# Reshaping an antibody against a response regulator domain

The target is a response regulatory domain-containing protein from Pseudomonadota bacteria. The site centres on a helix bearing both hydrophobic and acidic side chains, flanked by a strand and nearby loops.

Target sequence: MRILLVDDDPFMLSMLADMLEDLGQLNVRSESDARQALLVLPQYRPDLLVCDLSMPEMDGIEFLRKAADSHFGGTVALLSGMDAGIRQAAETLARAHGLTLLGTIAKPATPAALAELLTQAAARRAG

Starting antibody Fv: VH: EVQLQESGPSLVKPSQTLSLTCSVTGVSITGRLQNWIRKFPGNKFEYMGYIWNERSTLYNPSLKSRISFTRDTSKNQFYLKLNSVTTEDTATYYCAILPIPIWGAGTTVTVSS VL: DVVMTQSPVSLPVSLGDQASISCRSSQSLLLFFGFAYLHWFLQKPGQSPKLLIYKVSRRKSGVPDRFSGSGSGTDFTFKISRVEAEDLGVYFCFQSNDPPITFGGGTKLEIK

In silico complex, binder last:
Amino acid sequence: MRILLVDDDPFMLSMLADMLEDLGQLNVRSESDARQALLVLPQYRPDLLVCDLSMPEMDGIEFLRKAADSHFGGTVALLSGMDAGIRQAAETLARAHGLTLLGTIAKPATPAALAELLTQAAARRAG
Amino acid sequence: EVQLQESGPSLVKPSQTLSLTCSVTGVSITGRLQNWIRKFPGNKFEYMGYIWNERSTLYNPSLKSRISFTRDTSKNQFYLKLNSVTTEDTATYYCAILPIPIWGAGTTVTVSS
Amino acid sequence: DVVMTQSPVSLPVSLGDQASISCRSSQSLLLFFGFAYLHWFLQKPGQSPKLLIYKVSRRKSGVPDRFSGSGSGTDFTFKISRVEAEDLGVYFCFQSNDPPITFGGGTKLEIK
Repeated sequence: MRILLVDDDPFMLSMLADMLEDLGQLNVRSESDARQALLVLPQYRPDLLVCDLSMPEMDGIEFLRKAADSHFGGTVALLSGMDAGIRQAAETLARAHGLTLLGTIAKPATPAALAELLTQAAARRAG
Repeated sequence: EVQLQESGPSLVKPSQTLSLTCSVTGVSITGRLQNWIRKFPGNKFEYMGYIWNERSTLYNPSLKSRISFTRDTSKNQFYLKLNSVTTEDTATYYCAILPIPIWGAGTTVTVSS
Repeated sequence: DVVMTQSPVSLPVSLGDQASISCRSSQSLLLFFGFAYLHWFLQKPGQSPKLLIYKVSRRKSGVPDRFSGSGSGTDFTFKISRVEAEDLGVYFCFQSNDPPITFGGGTKLEIK
């Protein structure tokens, strides 16, 4: 399974990648710039895109809309802050653009939440 | 096996620029925090900062007017430049990959007239 | 910045003794993933830092099982169950939870 992480904080990217590696995921790519991540999508072709909602220059909703416009065919999970209303709005917009959304993970994320997300992503990939 | 090795001068005169290279084998520097750390006489460590890529760096505020990091992904190397050194910059300099620390062997730099 | 306070500064032991070193952070190191990024290394004169314990309690491959780490939140402990001559040197904790990365002041493990 190929995973793409998109978050403007390199320290957060490094920690998420380390955690996914602990959970057995060996194909993880990190991008700290949303525009670069959009260029990477067609080449890397991730099975799972994990995207932060709060990024400068291009928030996660705008990023996901552009990913859908590029015919991204994988699954999506959102990393968000604590505001449930913002998370719900992001979920609604992602689905409206035809993305396969597995859900949102509140920051701070737990190992159990990430493991469940990976199980759901693996199940969707298989069929 | 991942290995990091620092290289550069062992002696630099005050007011000159210190330039160090970190050569990395066994893993790509792309997608990892590429860090510089120094140890002063007396067992005091100081984090100097990291480079993530050409647009994303973090510098220790006490050094930010004098320090810069660059990298060359084709050579799998990253670099430290520290301007206007004084004798207080005498230290052992280490490069490192984080968040699980992998350190170089260190290179001792003396700043002396 | 997260301040790391390490104690004791010097720890005299006899060979075969248990050694215990404390590291305290100025703020909690509990993060999203249930692991604190708090690490322990040994440095001997003229040698590179040798990572012993990472993420609080995980022993690096090749490190003997007489070395252990524990703790959470702000309080962390490193132990050697039976000190051997090769264990002498200066031990450091450091955290990579929050930039900037910060270090304890070191603990010199030495013979009584």

Every structure and outcome here is a computed prediction, with no binding measurement behind it. Antibody residues are labelled VH or VL and numbered sequentially along each chain; residues without a chain label belong to the target.

## VH Tyr50 to Met and VH Arg55 to His

Changing VH Tyr50 to Met and VH Arg55 to His ranks far worse than the starting design, our first incumbent. In CDR-H2, the tyrosine rests against target Pro10 and Phe11, while the arginine only grazes Asp33. The variant cannot be placed reliably on the target. Losing the aromatic ring is a plausible cause, but this pair alone cannot show that.

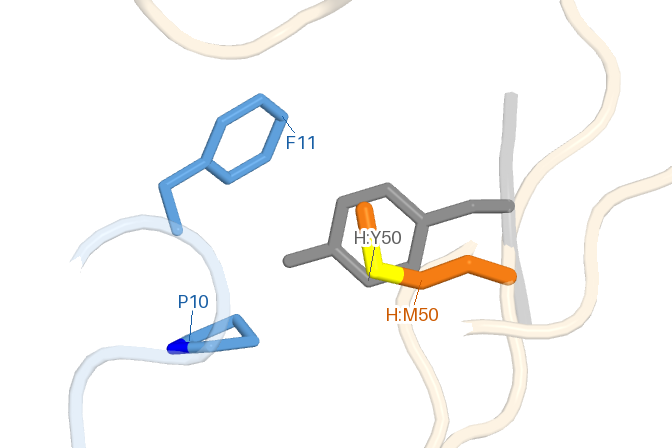
VH Tyr50 to Met beside target Pro10 and Phe11, with the old side chain gray, the new one orange and target residues blue. Only one of the repeated predictions is pictured each time, with dashes for its possible hydrogen bonds; the text goes by what most predictions agree on, which may be fewer bonds.

## VH Arg55 to His

Alone, VH Arg55 to His ranks about the same, so the incumbent stays. The histidine finds no steady partner, and VL Phe32 loses contact with Met12 and Pro108. The arginine seems dispensable, which points to the VH Tyr50 change, or the combination, as the earlier problem.

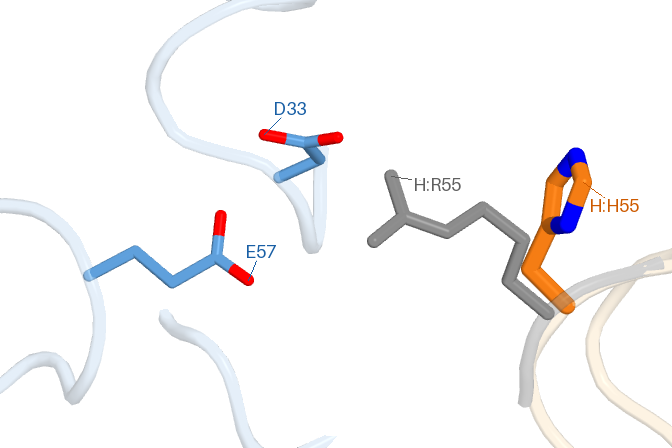
VH Arg55 to His, with target Asp33 and Glu57.

## VH Ile100 to His and VL Asp98 to Gln

With VH Ile100 to His and VL Asp98 to Gln, the modelled interface improves, and both changes carry forward. In CDR-H3, a greasy side chain lying against Asp18 gives way to one that hydrogen-bonds to it. In CDR-L3, the glutamine brushes Phe11, where the aspartate had no lasting contact. Other residues gain packing against Met12, Met15 and Pro111.

A polar partner for Asp18 and less negative charge near an acidic target could both help, though neither change is tested alone.

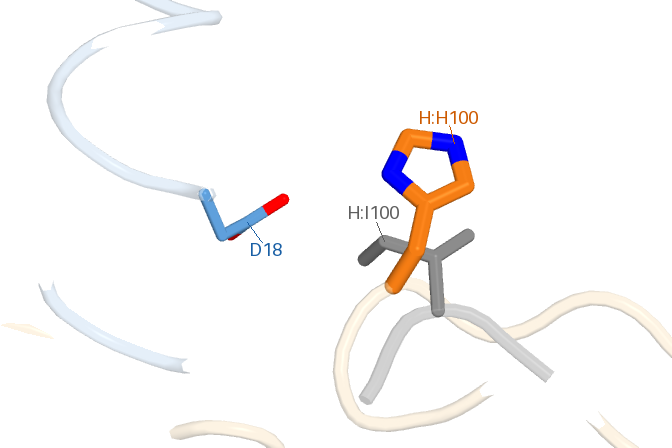
VH Ile100 to His, with target Asp18.

## VL Phe35 to Gln

VL Phe35 to Gln makes a variant that is more likely to bind, by the model, and it becomes the incumbent. The CDR-L1 phenylalanine sits against Pro111, which the glutamine only skims, and VL Ile101 loses contact with Phe11. These losses do not explain the gain. A polar group may simply suit this edge of the site.

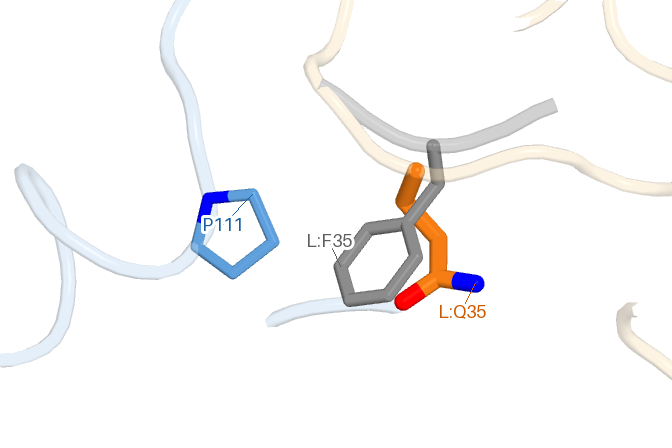
VL Phe35 to Gln, with target Pro111.

## VL Tyr37 to Leu

VL Tyr37 to Leu ranks worse. This CDR-L1 tyrosine does two jobs, lying against Met15 and Asp18 while hydrogen-bonding to the latter. Leucine keeps only the Met15 contact. Added packing between VL Gln35 and Pro111 apparently cannot make up for letting go of Asp18.

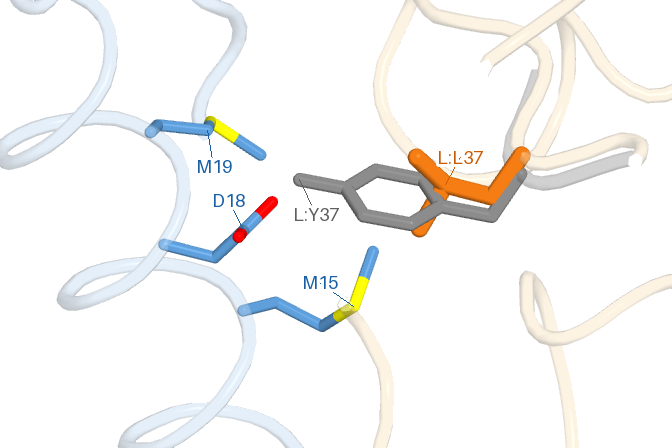
VL Tyr37 to Leu, with target Met15, Asp18 and Met19.

## VH Trp52 to Ile

The modelled interface deteriorates sharply with VH Trp52 to Ile. The CDR-H2 tryptophan spans Pro10, Leu13, Ser30 and Ser32, and hydrogen-bonds to Ser32. With isoleucine, no dependable binding arrangement emerges. A small branched side chain probably cannot replace either the broad ring or its hydrogen bond.

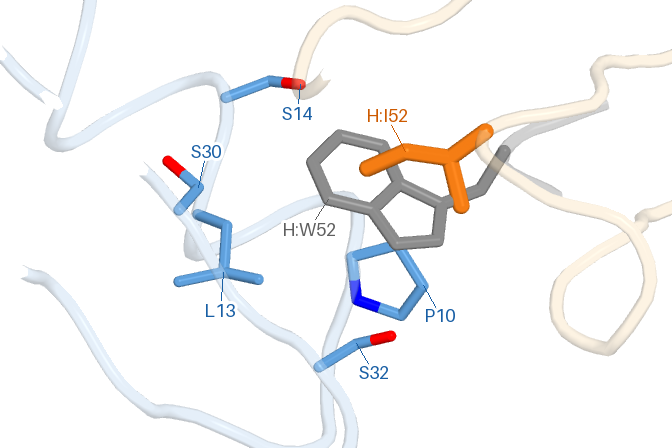
VH Trp52 to Ile, with target Pro10, Leu13, Ser14, Ser30 and Ser32.

## VL Asn97 to Tyr

Changing VL Asn97 to Tyr leaves the antibody less likely to bind, by the model. Both side chains make only glancing contact with Phe11 and Met15 from CDR-L3. The larger ring adds no packing, and the contacts offer no clear reason for the decline.

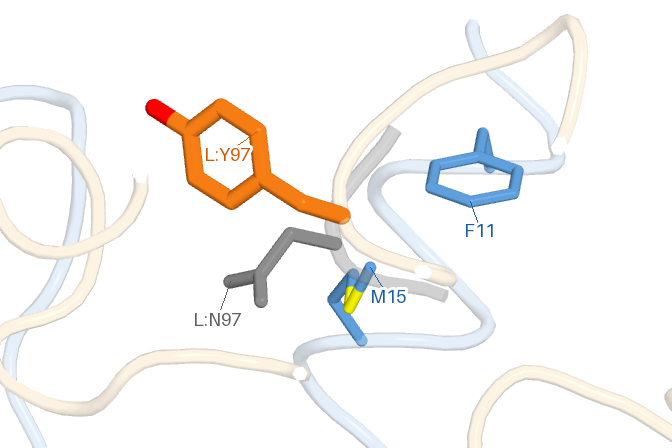
VL Asn97 to Tyr, with target Phe11 and Met15.

## VL Ser96 to Tyr

Next door, VL Ser96 to Tyr ranks worse than the incumbent. Serine lightly touches Phe11 and Met15, whereas tyrosine presses against Phe11. VL Phe33 also gains contact with Phe11, and VL Gln35 with Pro111. More contact is not automatically better: the ring may crowd an already occupied spot.

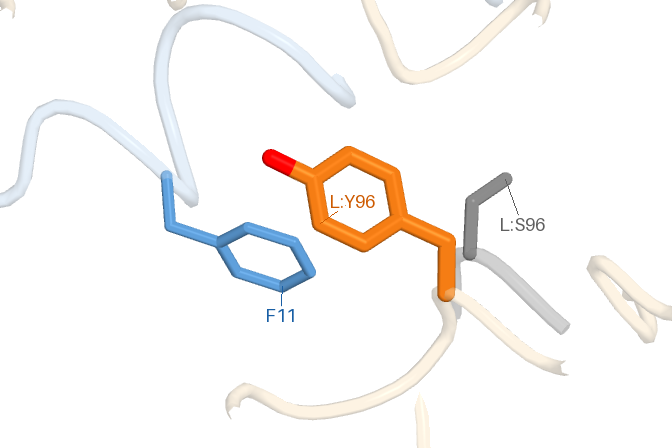
VL Ser96 to Tyr, with target Phe11.

## VH Pro99 to Ile

With VH Pro99 to Ile, the modelled interface deteriorates. The proline nestles against Ser14 and Met15, while isoleucine meets Phe11, Ser14 and Asp18. VH His100 regains a hydrogen bond to Asp18, evidently not a constant feature, and VL Phe33 loses Pro108. Proline restricts the backbone, so it may hold CDR-H3 in a useful shape.

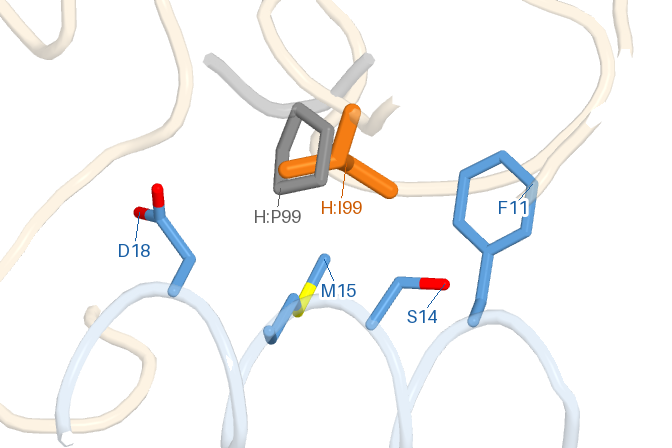
VH Pro99 to Ile, with target Phe11, Ser14, Met15 and Asp18.

## VH Leu98 to Phe and VL Tyr37 to Arg

Together, VH Leu98 to Phe and VL Tyr37 to Arg rank far worse. The arginine keeps the Met15 contact and replaces the tyrosine's hydrogen bond to Asp18 with a salt bridge. However, the phenylalanine loses the leucine's faint touch on Ser14, VH Pro99 comes away from Ser14 and Met15, and VL Phe33 leaves Pro108. The disturbed packing may outweigh the salt bridge, and either change could be responsible.

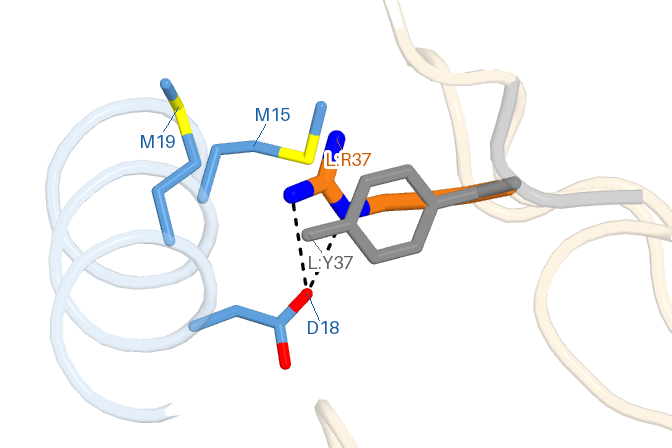
VL Tyr37 to Arg, with target Met15, Asp18 and Met19.

## VL Pro99 to Ala

VL Pro99 to Ala leaves the ranking essentially level and is not kept. The CDR-L3 proline leans on Phe11, which alanine hardly reaches, suggesting that this particular contact contributes little.

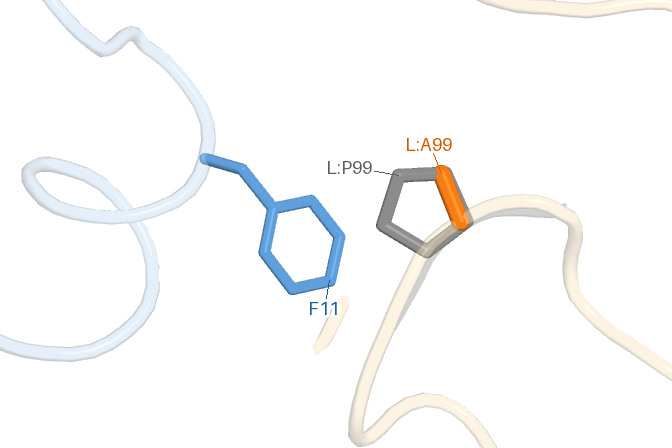
VL Pro99 to Ala, with target Phe11.

## VL Phe33 to Leu and VL Asn97 to Leu

The variant with VL Phe33 to Leu and VL Asn97 to Leu is much less likely to bind, by the model. In CDR-L1, the phenylalanine covers Met12, Met15, Met19 and Pro108, while its replacement reaches Met15 and Ala109. VL Leu97, like the asparagine, only grazes Phe11 and Met15.

Packing gained elsewhere against Phe11 and Pro111 does not rescue it. Thinner coverage of the methionines may matter, as may losing VL Asn97, but the two effects cannot be separated.

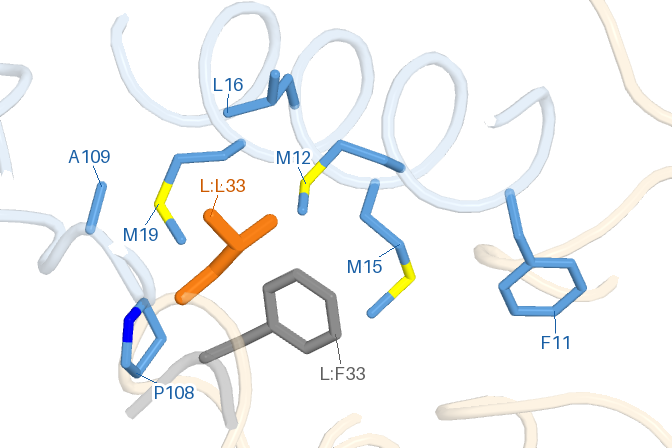
VL Phe33 to Leu, with target Phe11, Met12, Met15, Leu16, Met19, Pro108 and Ala109.

## VL Phe33 to Ile

VL Phe33 to Ile ranks better and becomes the incumbent. Isoleucine gives up Met12 and Pro108, keeps Met15 and Met19, and adds Leu16. Its neighbour VL Gly34 gains a backbone-to-backbone hydrogen bond with Ala109, VL Gln35 settles against Met19, and VH Tyr50 against Phe11. The compact, beta-branched side chain may fit this hydrophobic patch in a way that lets the loop backbone approach the target.

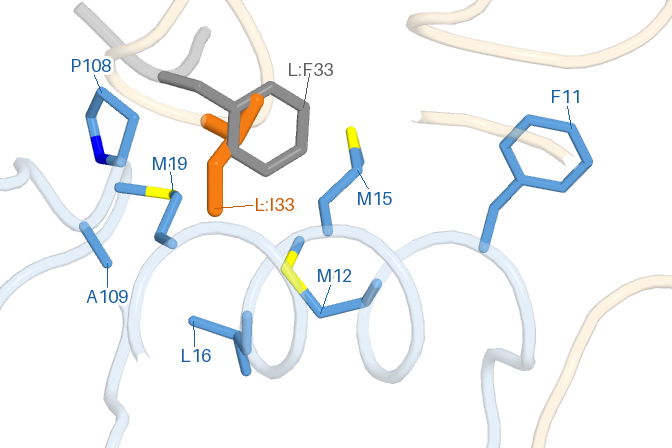
VL Phe33 to Ile, with target Phe11, Met12, Met15, Leu16, Met19, Pro108 and Ala109.

## VH Asn53 to Gln and VL Pro99 to Gln

With VH Asn53 to Gln and VL Pro99 to Gln, the modelled interface deteriorates. The longer CDR-H2 side chain skims Glu31 as well as Ser32, and VL Gln99 retains the Phe11 contact. VL Phe32 picks up Phe11 and Met12, while VL Gln35 shifts from Met19 to Pro111. Meanwhile VH Tyr50 loses Phe11, and VL Tyr37 loses a hydrogen bond to the Met15 backbone. Those losses may explain the result, though neither change can be singled out.

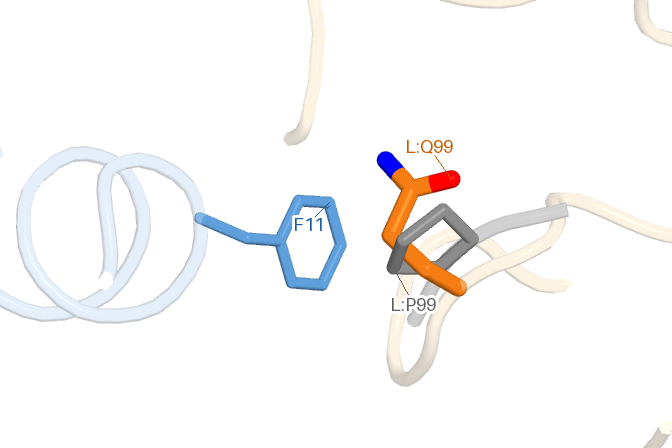
VL Pro99 to Gln, with target Phe11.

## The final design

The best design combines VH Ile100 to His, VL Asp98 to Gln, VL Phe35 to Gln and VL Phe33 to Ile. It ranks far better than the start, and its interface is confidently predicted.

Final sequence: VH: EVQLQESGPSLVKPSQTLSLTCSVTGVSITGRLQNWIRKFPGNKFEYMGYIWNERSTLYNPSLKSRISFTRDTSKNQFYLKLNSVTTEDTATYYCAILPHPIWGAGTTVTVSS VL: DVVMTQSPVSLPVSLGDQASISCRSSQSLLLFIGQAYLHWFLQKPGQSPKLLIYKVSRRKSGVPDRFSGSGSGTDFTFKISRVEAEDLGVYFCFQSNQPPITFGGGTKLEIK

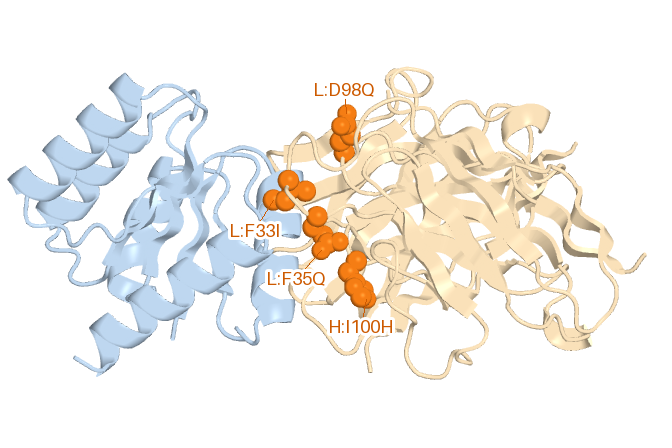
The final complex, with the target pale blue, the antibody pale orange and side chains that differ from the start as orange spheres.

## What this target wants

The predictions favor aromatic rings around target Pro10: tryptophan at VH 52, which also bonds to Ser32, and probably tyrosine at VH 50. VH Leu33 and VH Pro99 supply compact packing along the helix. The patch of Met15, Leu16 and Met19 suits isoleucine at VL 33, with the VL Gly34 backbone bonding to Ala109 and a polar glutamine at VL 35.

The acidic residues take polar and positive partners. VL Tyr37 combines packing with a hydrogen bond to Asp18, VL Lys55 forms salt bridges with Asp18 and Asp22, and VL Arg58 pairs with Asp22. VH His100 and VL Gln98 are favored together, although neither is a main contact in the final model.

The predictions argue against aliphatic replacements for VH Trp52 or VL Tyr37, against trading VH Pro99 for isoleucine, and against bulky rings at VL 96 or 97, where target Phe11 already has close neighbours.